# Designing a minibinder against RsbRC

Target, the RsbT co-antagonist protein RsbRC from Bacillales: MQVAEKFYEFMSERTWQLTENWYDSLDKSDPSGVYASTDSKVIETLKRQNHEFHERFCVLFKEEGKDALCNFEQWIEEIAQDEEHLKTPTHFILREFFRTQDQYLDILKEFIDQYGSVNSSEQIEDLRDLIIKTFSIVISKFAEENYAYSQRRLNSQQEMIQELSSPVILLNKKSGVLPLIGDIDTARARYILENTLAACVDKDLEHLFIDLSGVVMVDTMVAQQLFQIIDSLNLIGVKSTLSGIRPEIAQTAVQLGVSFENISVTSTLERALNEKTVK

Starting minibinder, 73 residues: QSIREELIEALISYYRLLQLILKYMKDDDDDDDDEEFREESIEQIEKYMDVVKKKLFDLGLSDDEFEEIFENQ

Here is the predicted structure of the unmutated complex.
């Protein structure tokens, strides 16, 4: 108890030095995320967040159990939802937590070198154990919050896109438009395929305009599923015209060996519709 | 880029596409046999546009921003 309060005082006098030393030693070679930023406002905020971590951590040595831990968990939640940290690869953030743990163990070693003759080895081990266990909690809690945020984001996007459901919009008795919007995963692609095929059969369509201008291309598997929809339509006698294909999707289609002999392609839906009206 | 911003961008793109189709349906009324079909399709498109407009406002797009994006003329 007495040794923990002395360590609190020792560490509290050094919190800004910890922040400045940490910041000066950052690996900025990868431009991803907050640590490589050159924006002075971002840097100022980053240093303040790091310093606040030290201030909240220090309070744990004063034996204010539940309330101190609760405030610390709040900080973790705020960092997990911070826009600059959301742009930062998770493993960079974890790396910096581990580097900060090393700083704390070094500060403990300095404390021992100055005050070791007045402290028992059991009291010093208790301080070391508190540092190590607290960082385990911090890292685990951050990873949990980061994972939960990613799941909520995916669920929100899926709910939004499913509510707008890509209905086939009828142009005339023989043709329609399928507008595709947002991210398309495997489940969404199968849902689109089933609904589109059903609509084309029910309405006896001969032609479908598929607009891709709202699709953000993520990977090759999603692109492959989109072209599988076109192949399935062709099998039931529905010709397709594609519009709004982004360069990334076009490159993937070429790499997949997609044949465009039976597929019309235009830069925009407006151009595709104007070609339909030309006789 | 935030989830909110991504959703707004997707909805803007969808609204523009609906406007284009609606213009095509209204301008291309010559020689069409089925007025009821055209009227039903226009109603469907307008309902989707209303839904998208409401969602854009729910996400925080202002009336002024909406007009600047979609009624620029």
């Amino acid at each position: 108890m007495q040794v923990a309060e002395k360590f609190y005082e020792f560490m509290s006098e050094r919190t800004w030095q910890l922040t400045e030393n940490w910041y000066d030693s950052l690996d900025k070679s990868d431009p991803s995320g907050v640590y490589a930023s050159t924006d002075s406002k971002v840097i100022e905020t980053l240093k303040r967040q790091n310093h606040e971590f030290h201030e909240r951590f220090c309070v744990l040595f004063k034996e204010e159990g539940k309330d101190a831990l609760c405030n610390f968990e709040q900080w973790i939640e705020e960092i997990a939802q911070d826009e600059e940290h959301l742009k930062t690869p998770t493993h960079f953030i974890l790396r910096e937590f581990f580097r900060t743990q090393d700083q704390y163990l070094d500060i403990l070693k300095e404390f021992i070198d100055q005050y070791g003759s007045v402290n028992s080895s059991e009291q010093i081990e208790d301080l070391r154990d508190l540092i190590i266990k607290t960082f385990s909690i911090v890292i685990s809690k951050f990873a949990e919050e980061n994972y939960a945020y990613s799941q909520r984001r995916l669920n929100s996007q899926q709910e939004m896109i499913q509510e707008l459901s890509s209905p086939v919009i009828l142009l005339n008795k023989k043709s329609g438009v399928l507008p595709l919007i947002g991210d398309i995963d495997t489940a969404r692609a199968r849902y689109i395929l089933e609904n589109t095929l059903a609509a084309c059969v029910d309405k006896d369509l001969e032609h479908l305009f598929i607009d891709l201008s709202g699709v953000v291309m993520v990977d090759t598997m999603v692109a492959q599923q989109l072209f599988q929809i076109i192949d399935s339509l062709n099998l039931i006698g529905v010709k397709s015209t594609l519009s709004g294909i982004r360069p990334e999707i076009a490159q993937t289609a070429v790499q997949l060996g997609v044949s465009f002999e039976n597929i019309s392609v235009t830069s925009t839906l407006e151009r595709a519709l104007n070609e339909k009206t030309v006789k | 880029q935030s989830i909110r911003e991504e959703l707004i961008e997707a909805l803007i793109s969808y609204y523009r596409l609906l406007q284009l189709i609606l213009k095509y349906m209204k301008d291309d009324d010559d020689d069409d046999d089925d007025e009821e079909f055209r009227e039903e399709s226009i109603e469907q498109i307008e309902k989707y546009m209303d839904v998208v407009k409401k969602k854009l406002f729910d996400l925080g797009l202002s009336d002024d921003e909406f007009e600047e994006i979609f009624e620029n003329q």

The site spans a helical stretch of the target around Met160 and Leu164, strands bearing Ile169, Leu171, Val177 and Pro179, and another helix carrying Leu269 and Leu273. The binder's first helix lies across this largely nonpolar surface. Its second helix and the acidic loop before it meet the target's Leu170–Lys173 segment.

All structures and binding effects here are model predictions, and experiments might show something different. Each mutant is built on and compared with the baseline, the best design up to that point.

## 1. Ser13→Val

With Ser13→Val, predicted affinity rises. Serine at this first-helix position has no consistent partner, whereas valine grazes target Ile181, Ser213 and Gly214. A little extra nonpolar surface probably helps, although the new contacts are light and binder Leu17 loses touch with target Pro179. This mutant becomes the baseline.

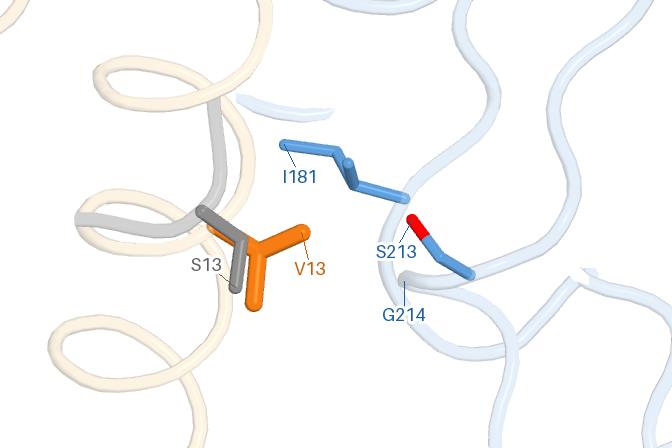
Ser13→Val beside target Ile181, Ser213 and Gly214, with the old side chain in gray, the new one in orange and target residues in blue. Here and below, any dashes link polar atoms that lie close in one sampled model; the text goes by what most predictions agree on, which may be fewer bonds.

## 2. Leu11→Phe

Leu11→Phe leaves computed binding about the same. In the baseline, this first-helix leucine rests against target Ile161; the larger ring meets Met160 and Leu164 instead. Binder Lys55 also gains a salt bridge to target Glu163. Trading one hydrophobic contact for another seems to offer little here, and Leu11 stays.

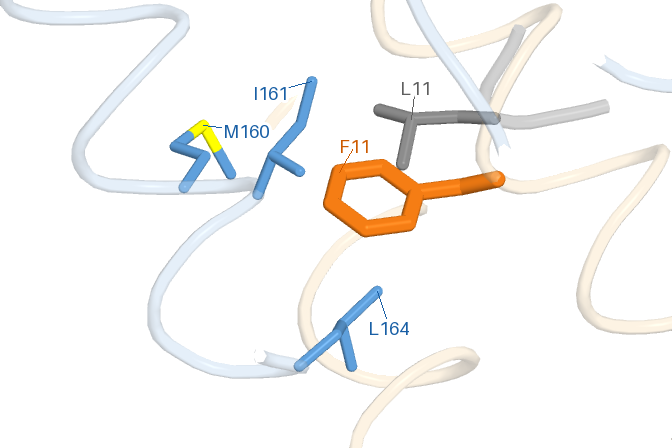
Leu11→Phe with target Met160, Ile161 and Leu164.

## 3. Phe37→Asp

Phe37→Asp makes predicted affinity fall. From the second helix, phenylalanine covers target Leu170, Leu171, Asn172 and Lys173, while aspartate holds no lasting contact. Even with a target lysine nearby, a short acidic side chain apparently cannot replace the ring's broad surface. The baseline keeps Phe37.

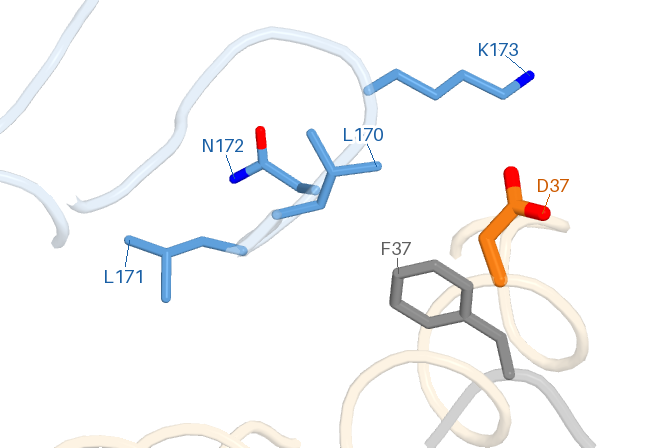
Phe37→Asp against the target segment from Leu170 to Lys173.

## 4. Asp34→Gln + Val51→Lys

After Asp34→Gln + Val51→Lys, predicted affinity is essentially unchanged. Binder loop residue 34 gives up its salt bridge with target Lys173 and lies against Asn172. On the second helix, lysine only brushes target Leu164, which valine contacts more fully.

Elsewhere, binder Leu7 reaches target Gln157, and binder Phe37 parts from target Leu171. The lost contacts may be dispensable, or gains may offset them. Neither edit is kept.

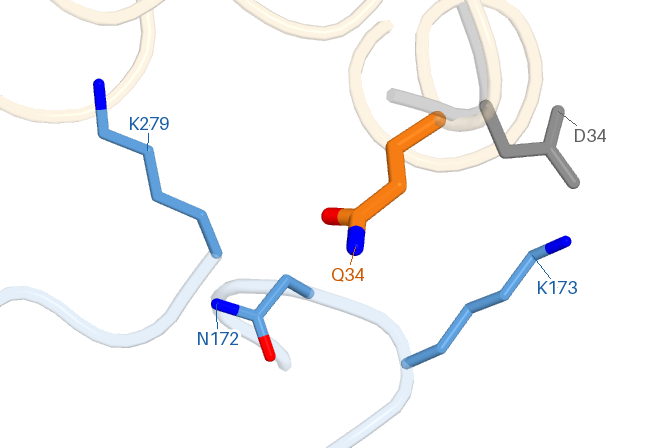
Asp34→Gln near target Asn172, Lys173 and Lys279, with the old binder superimposed on the new pose.

## 5. Phe37→His

With Phe37→His, computed binding goes down. Of the target segment that phenylalanine covers, histidine retains only a glancing contact with Lys173. Its ring is smaller and more polar, which suggests that aromatic character alone is not enough. New contacts from binder Leu7, Val52 and Lys55 to target Gln157, Leu164 and Glu163, respectively, do not make up the difference, and the edit is dropped.

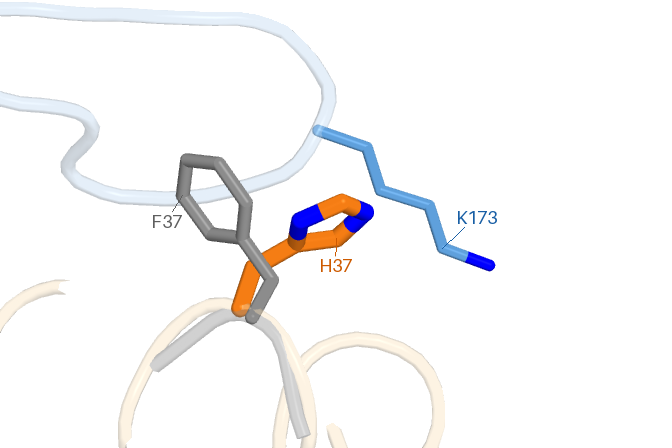
Phe37→His beside target Lys173, with the old binder overlaid on the new pose.

## 6. Leu20→Gln + Phe37→Tyr

For Leu20→Gln + Phe37→Tyr, predicted affinity falls. Leu20, on the binder's first helix, nestles among target Leu269, Glu270 and Leu273; glutamine exchanges that packing for a hydrogen bond to the Glu270 backbone. Tyrosine at binder position 37 keeps target Leu170 and Lys173 but loses Leu171 and Asn172. Both edits add polarity and reduce packing, so either could be responsible. Neither is carried forward.

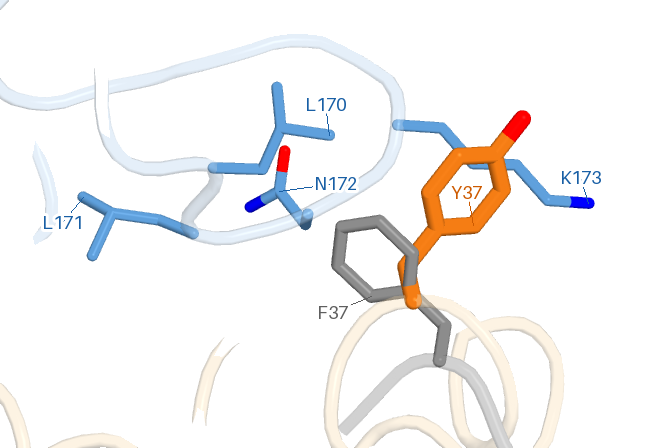
Phe37→Tyr with target Leu170, Leu171, Asn172 and Lys173.

## 7. Ile21→Thr + Ile45→Val

Ile21→Thr + Ile45→Val sends computed binding sharply down. In the baseline, Ile21 on the first helix fills a hydrophobic patch formed by target Ile169, Val177 and Leu269, and Ile45 on the second helix also meets Ile169. The mutant cannot be placed reliably on the target, so its contacts are unknown. Shrinking both side chains and making one polar plausibly undermines this cluster, but this mutant cannot separate the two effects. The baseline stands.

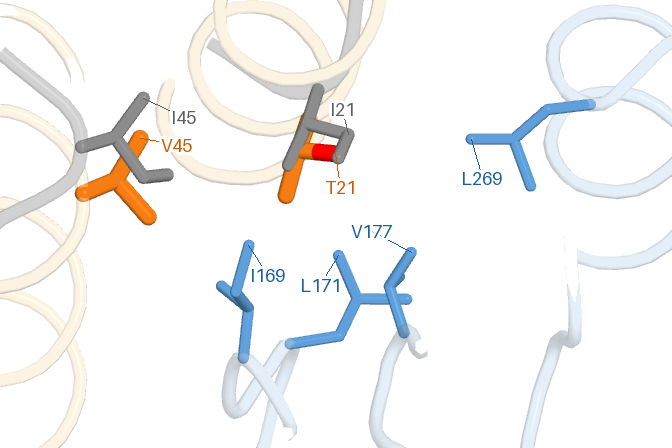
Ile21→Thr + Ile45→Val with target Ile169, Leu171, Val177 and Leu269.

## 8. Leu7→Met

With Leu7→Met, predicted affinity holds roughly steady. Leucine, early in the first helix, contacts target Gln158 and Ile161, while the more flexible methionine lies against Ser156 in the same helical stretch. This end of the interface seems to accept more than one arrangement. Leu7 is retained.

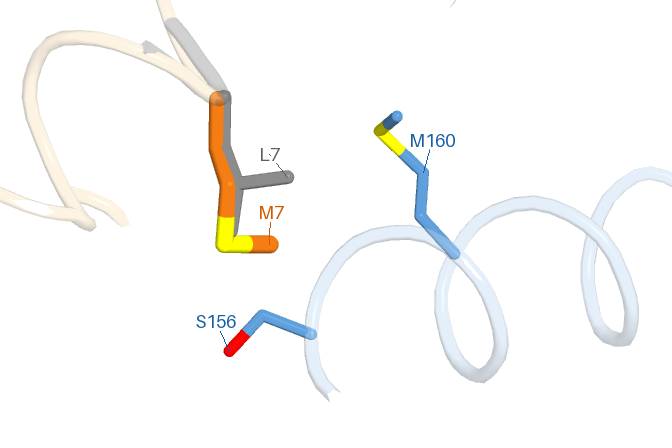
Leu7→Met near target Ser156 and Met160, with the old binder aligned to the new pose.

## 9. Phe37→Gln

Phe37→Gln brings computed binding down. Glutamine reaches target Leu170 but loses the ring's contacts with Leu171, Asn172 and Lys173. Together with the aspartate and histidine mutants, this points to a preference for a large, flat, nonpolar side chain at binder position 37. The edit is discarded.

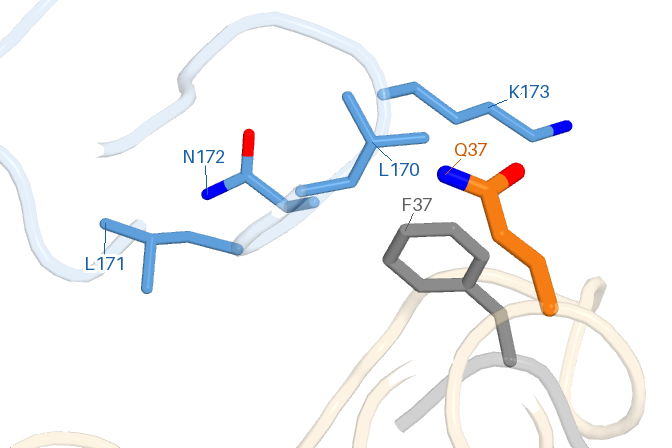
Phe37→Gln alongside target residues Leu170 to Lys173.

## 10. Asp34→Asn + Val51→Met

Asp34→Asn + Val51→Met makes no clear difference to predicted affinity. Neutral asparagine loses the salt bridge and only skims target Lys173, while methionine takes over valine's contact with target Leu164. Binder Val13 also settles more closely against target Ser213. As in mutant 4, the charge at binder position 34 appears nonessential, though it is again changed alongside position 51. The baseline does not change.

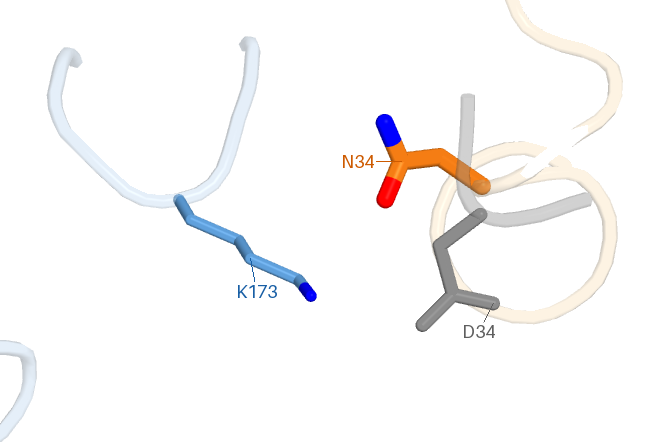
Asp34→Asn beside target Lys173, with the old binder superimposed on the new pose.

## 11. Leu17→Ala

With Leu17→Ala, predicted affinity falls steeply. Leucine projects from the middle of the first helix onto target Asp211 and Leu269, and the alanine mutant yields no trustworthy bound arrangement. Alanine suits helices well, so the likelier cause is the loss of side-chain bulk at the center of the interface. Leu17 stays.

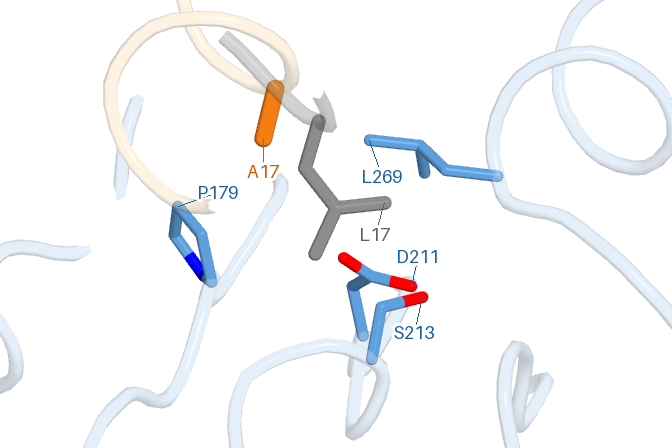
Leu17→Ala among target Pro179, Asp211, Ser213 and Leu269.

## 12. Ala10→Gln

After Ala10→Gln, computed binding goes up. Alanine on the first helix touches target Ile181, whereas glutamine lies against the next loop residue, Gly182. Glycine leaves its backbone accessible, which may suit a longer side chain with a polar tip. No hydrogen bond is seen, however, and the contacts only partly explain the gain. Gln10 joins Val13 in the baseline.

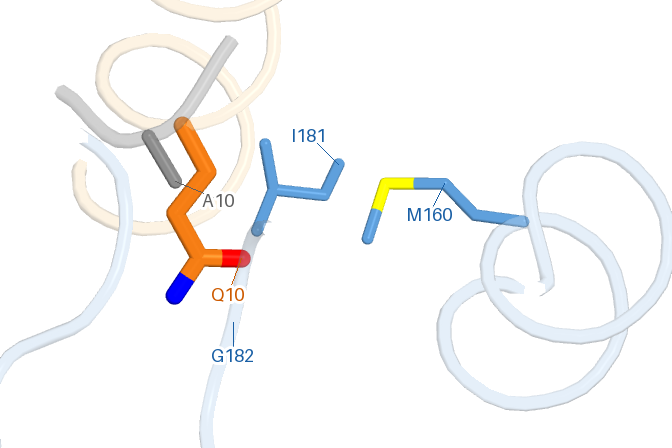
Ala10→Gln with target Met160, Ile181 and Gly182.

## 13. Leu20→Ile + Ile45→Val

Leu20→Ile + Ile45→Val produces a rise in predicted affinity. Binder Ile20 keeps target Leu269 and Glu270 but loses Leu273, and binder Val45 has a lighter contact with target Ile169 than isoleucine does. These reduced contacts do not explain the gain, and neither edit can be credited alone. Both enter the baseline.

Because Val45 is tolerated here, Ile21→Thr becomes the likelier cause of the loss in mutant 7, although the surrounding sequence differs.

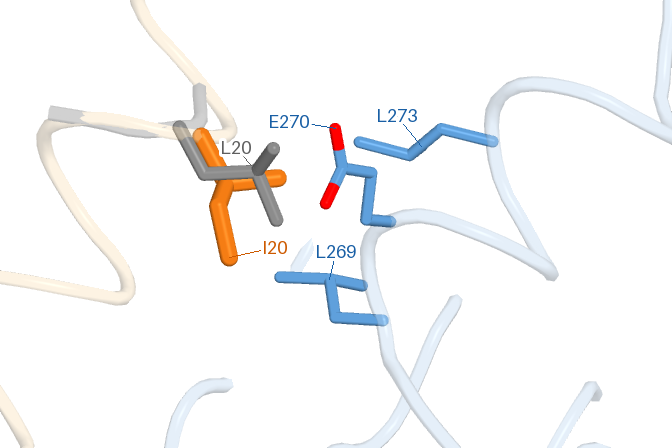
Leu20→Ile against target Leu269, Glu270 and Leu273.

## 14. Met25→Ile + Ser41→Asn

With Met25→Ile + Ser41→Asn, computed binding goes up. Isoleucine, late in the first helix, preserves methionine's contact with target Leu171. On the second helix, asparagine sits against target Leu170, which serine only grazes.

The binder also shifts on the target. Its Ile3 and Leu7 gain contacts with target Arg153 and Met160, respectively, while its Leu7 and Tyr14 leave target Ile161 and Ser165. The gain could come from either edit, locally or through this shift. Both are kept.

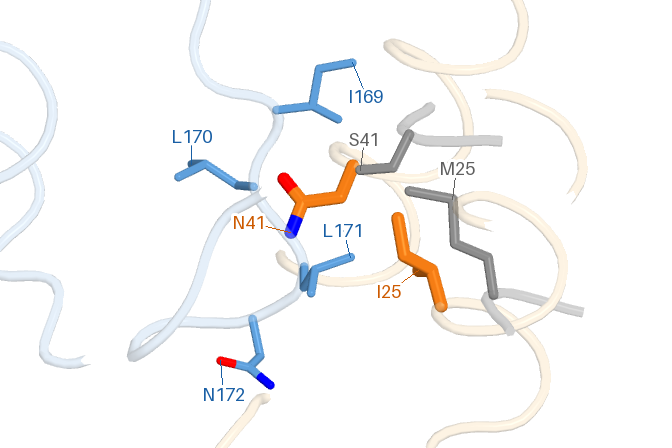
Met25→Ile + Ser41→Asn with target Ile169, Leu170, Leu171 and Asn172.

## The final design

Mutant 14 is the best design overall, carrying Ala10→Gln + Ser13→Val + Leu20→Ile + Met25→Ile + Ser41→Asn + Ile45→Val. Its predicted affinity is far above that of the starting design, and its interface is modelled with confidence.

Final sequence: QSIREELIEQLIVYYRLLQIILKYIKDDDDDDDDEEFREENIEQVEKYMDVVKKKLFDLGLSDDEFEEIFENQ

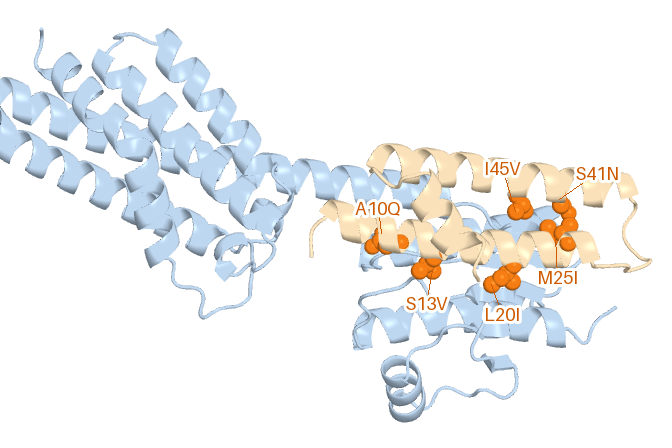
The whole final complex, with the target in pale blue, the binder in pale orange and side chains that differ from the start as orange spheres.

## What RsbRC wants from a binder

The predictions favor a continuous hydrophobic face on the binder's first helix. At its center, Leu17 meets target Pro179, Asp211 and Leu269, and binder Ile21 meets target Ile169, Val177 and Leu269. Binder Tyr14 and Tyr24 flank them, though neither is tested by an edit. On the second helix, phenylalanine is the preferred residue among those tried at position 37, covering the target's Leu170–Lys173 segment.

Around this core, the predictions favor a small nonpolar valine at binder position 13 and a longer glutamine at 10, both facing target loops. Binder Ile20 with Val45, and Ile25 with Asn41, are supported only as pairs. The edits tried at binder positions 7, 11, 34 and 51 make little difference to computed binding.

The changes to avoid are truncating binder Leu17 and putting a smaller polar or charged residue at 37. On the less direct evidence of paired edits, the predictions also favor keeping binder positions 20 and 21 bulky and nonpolar.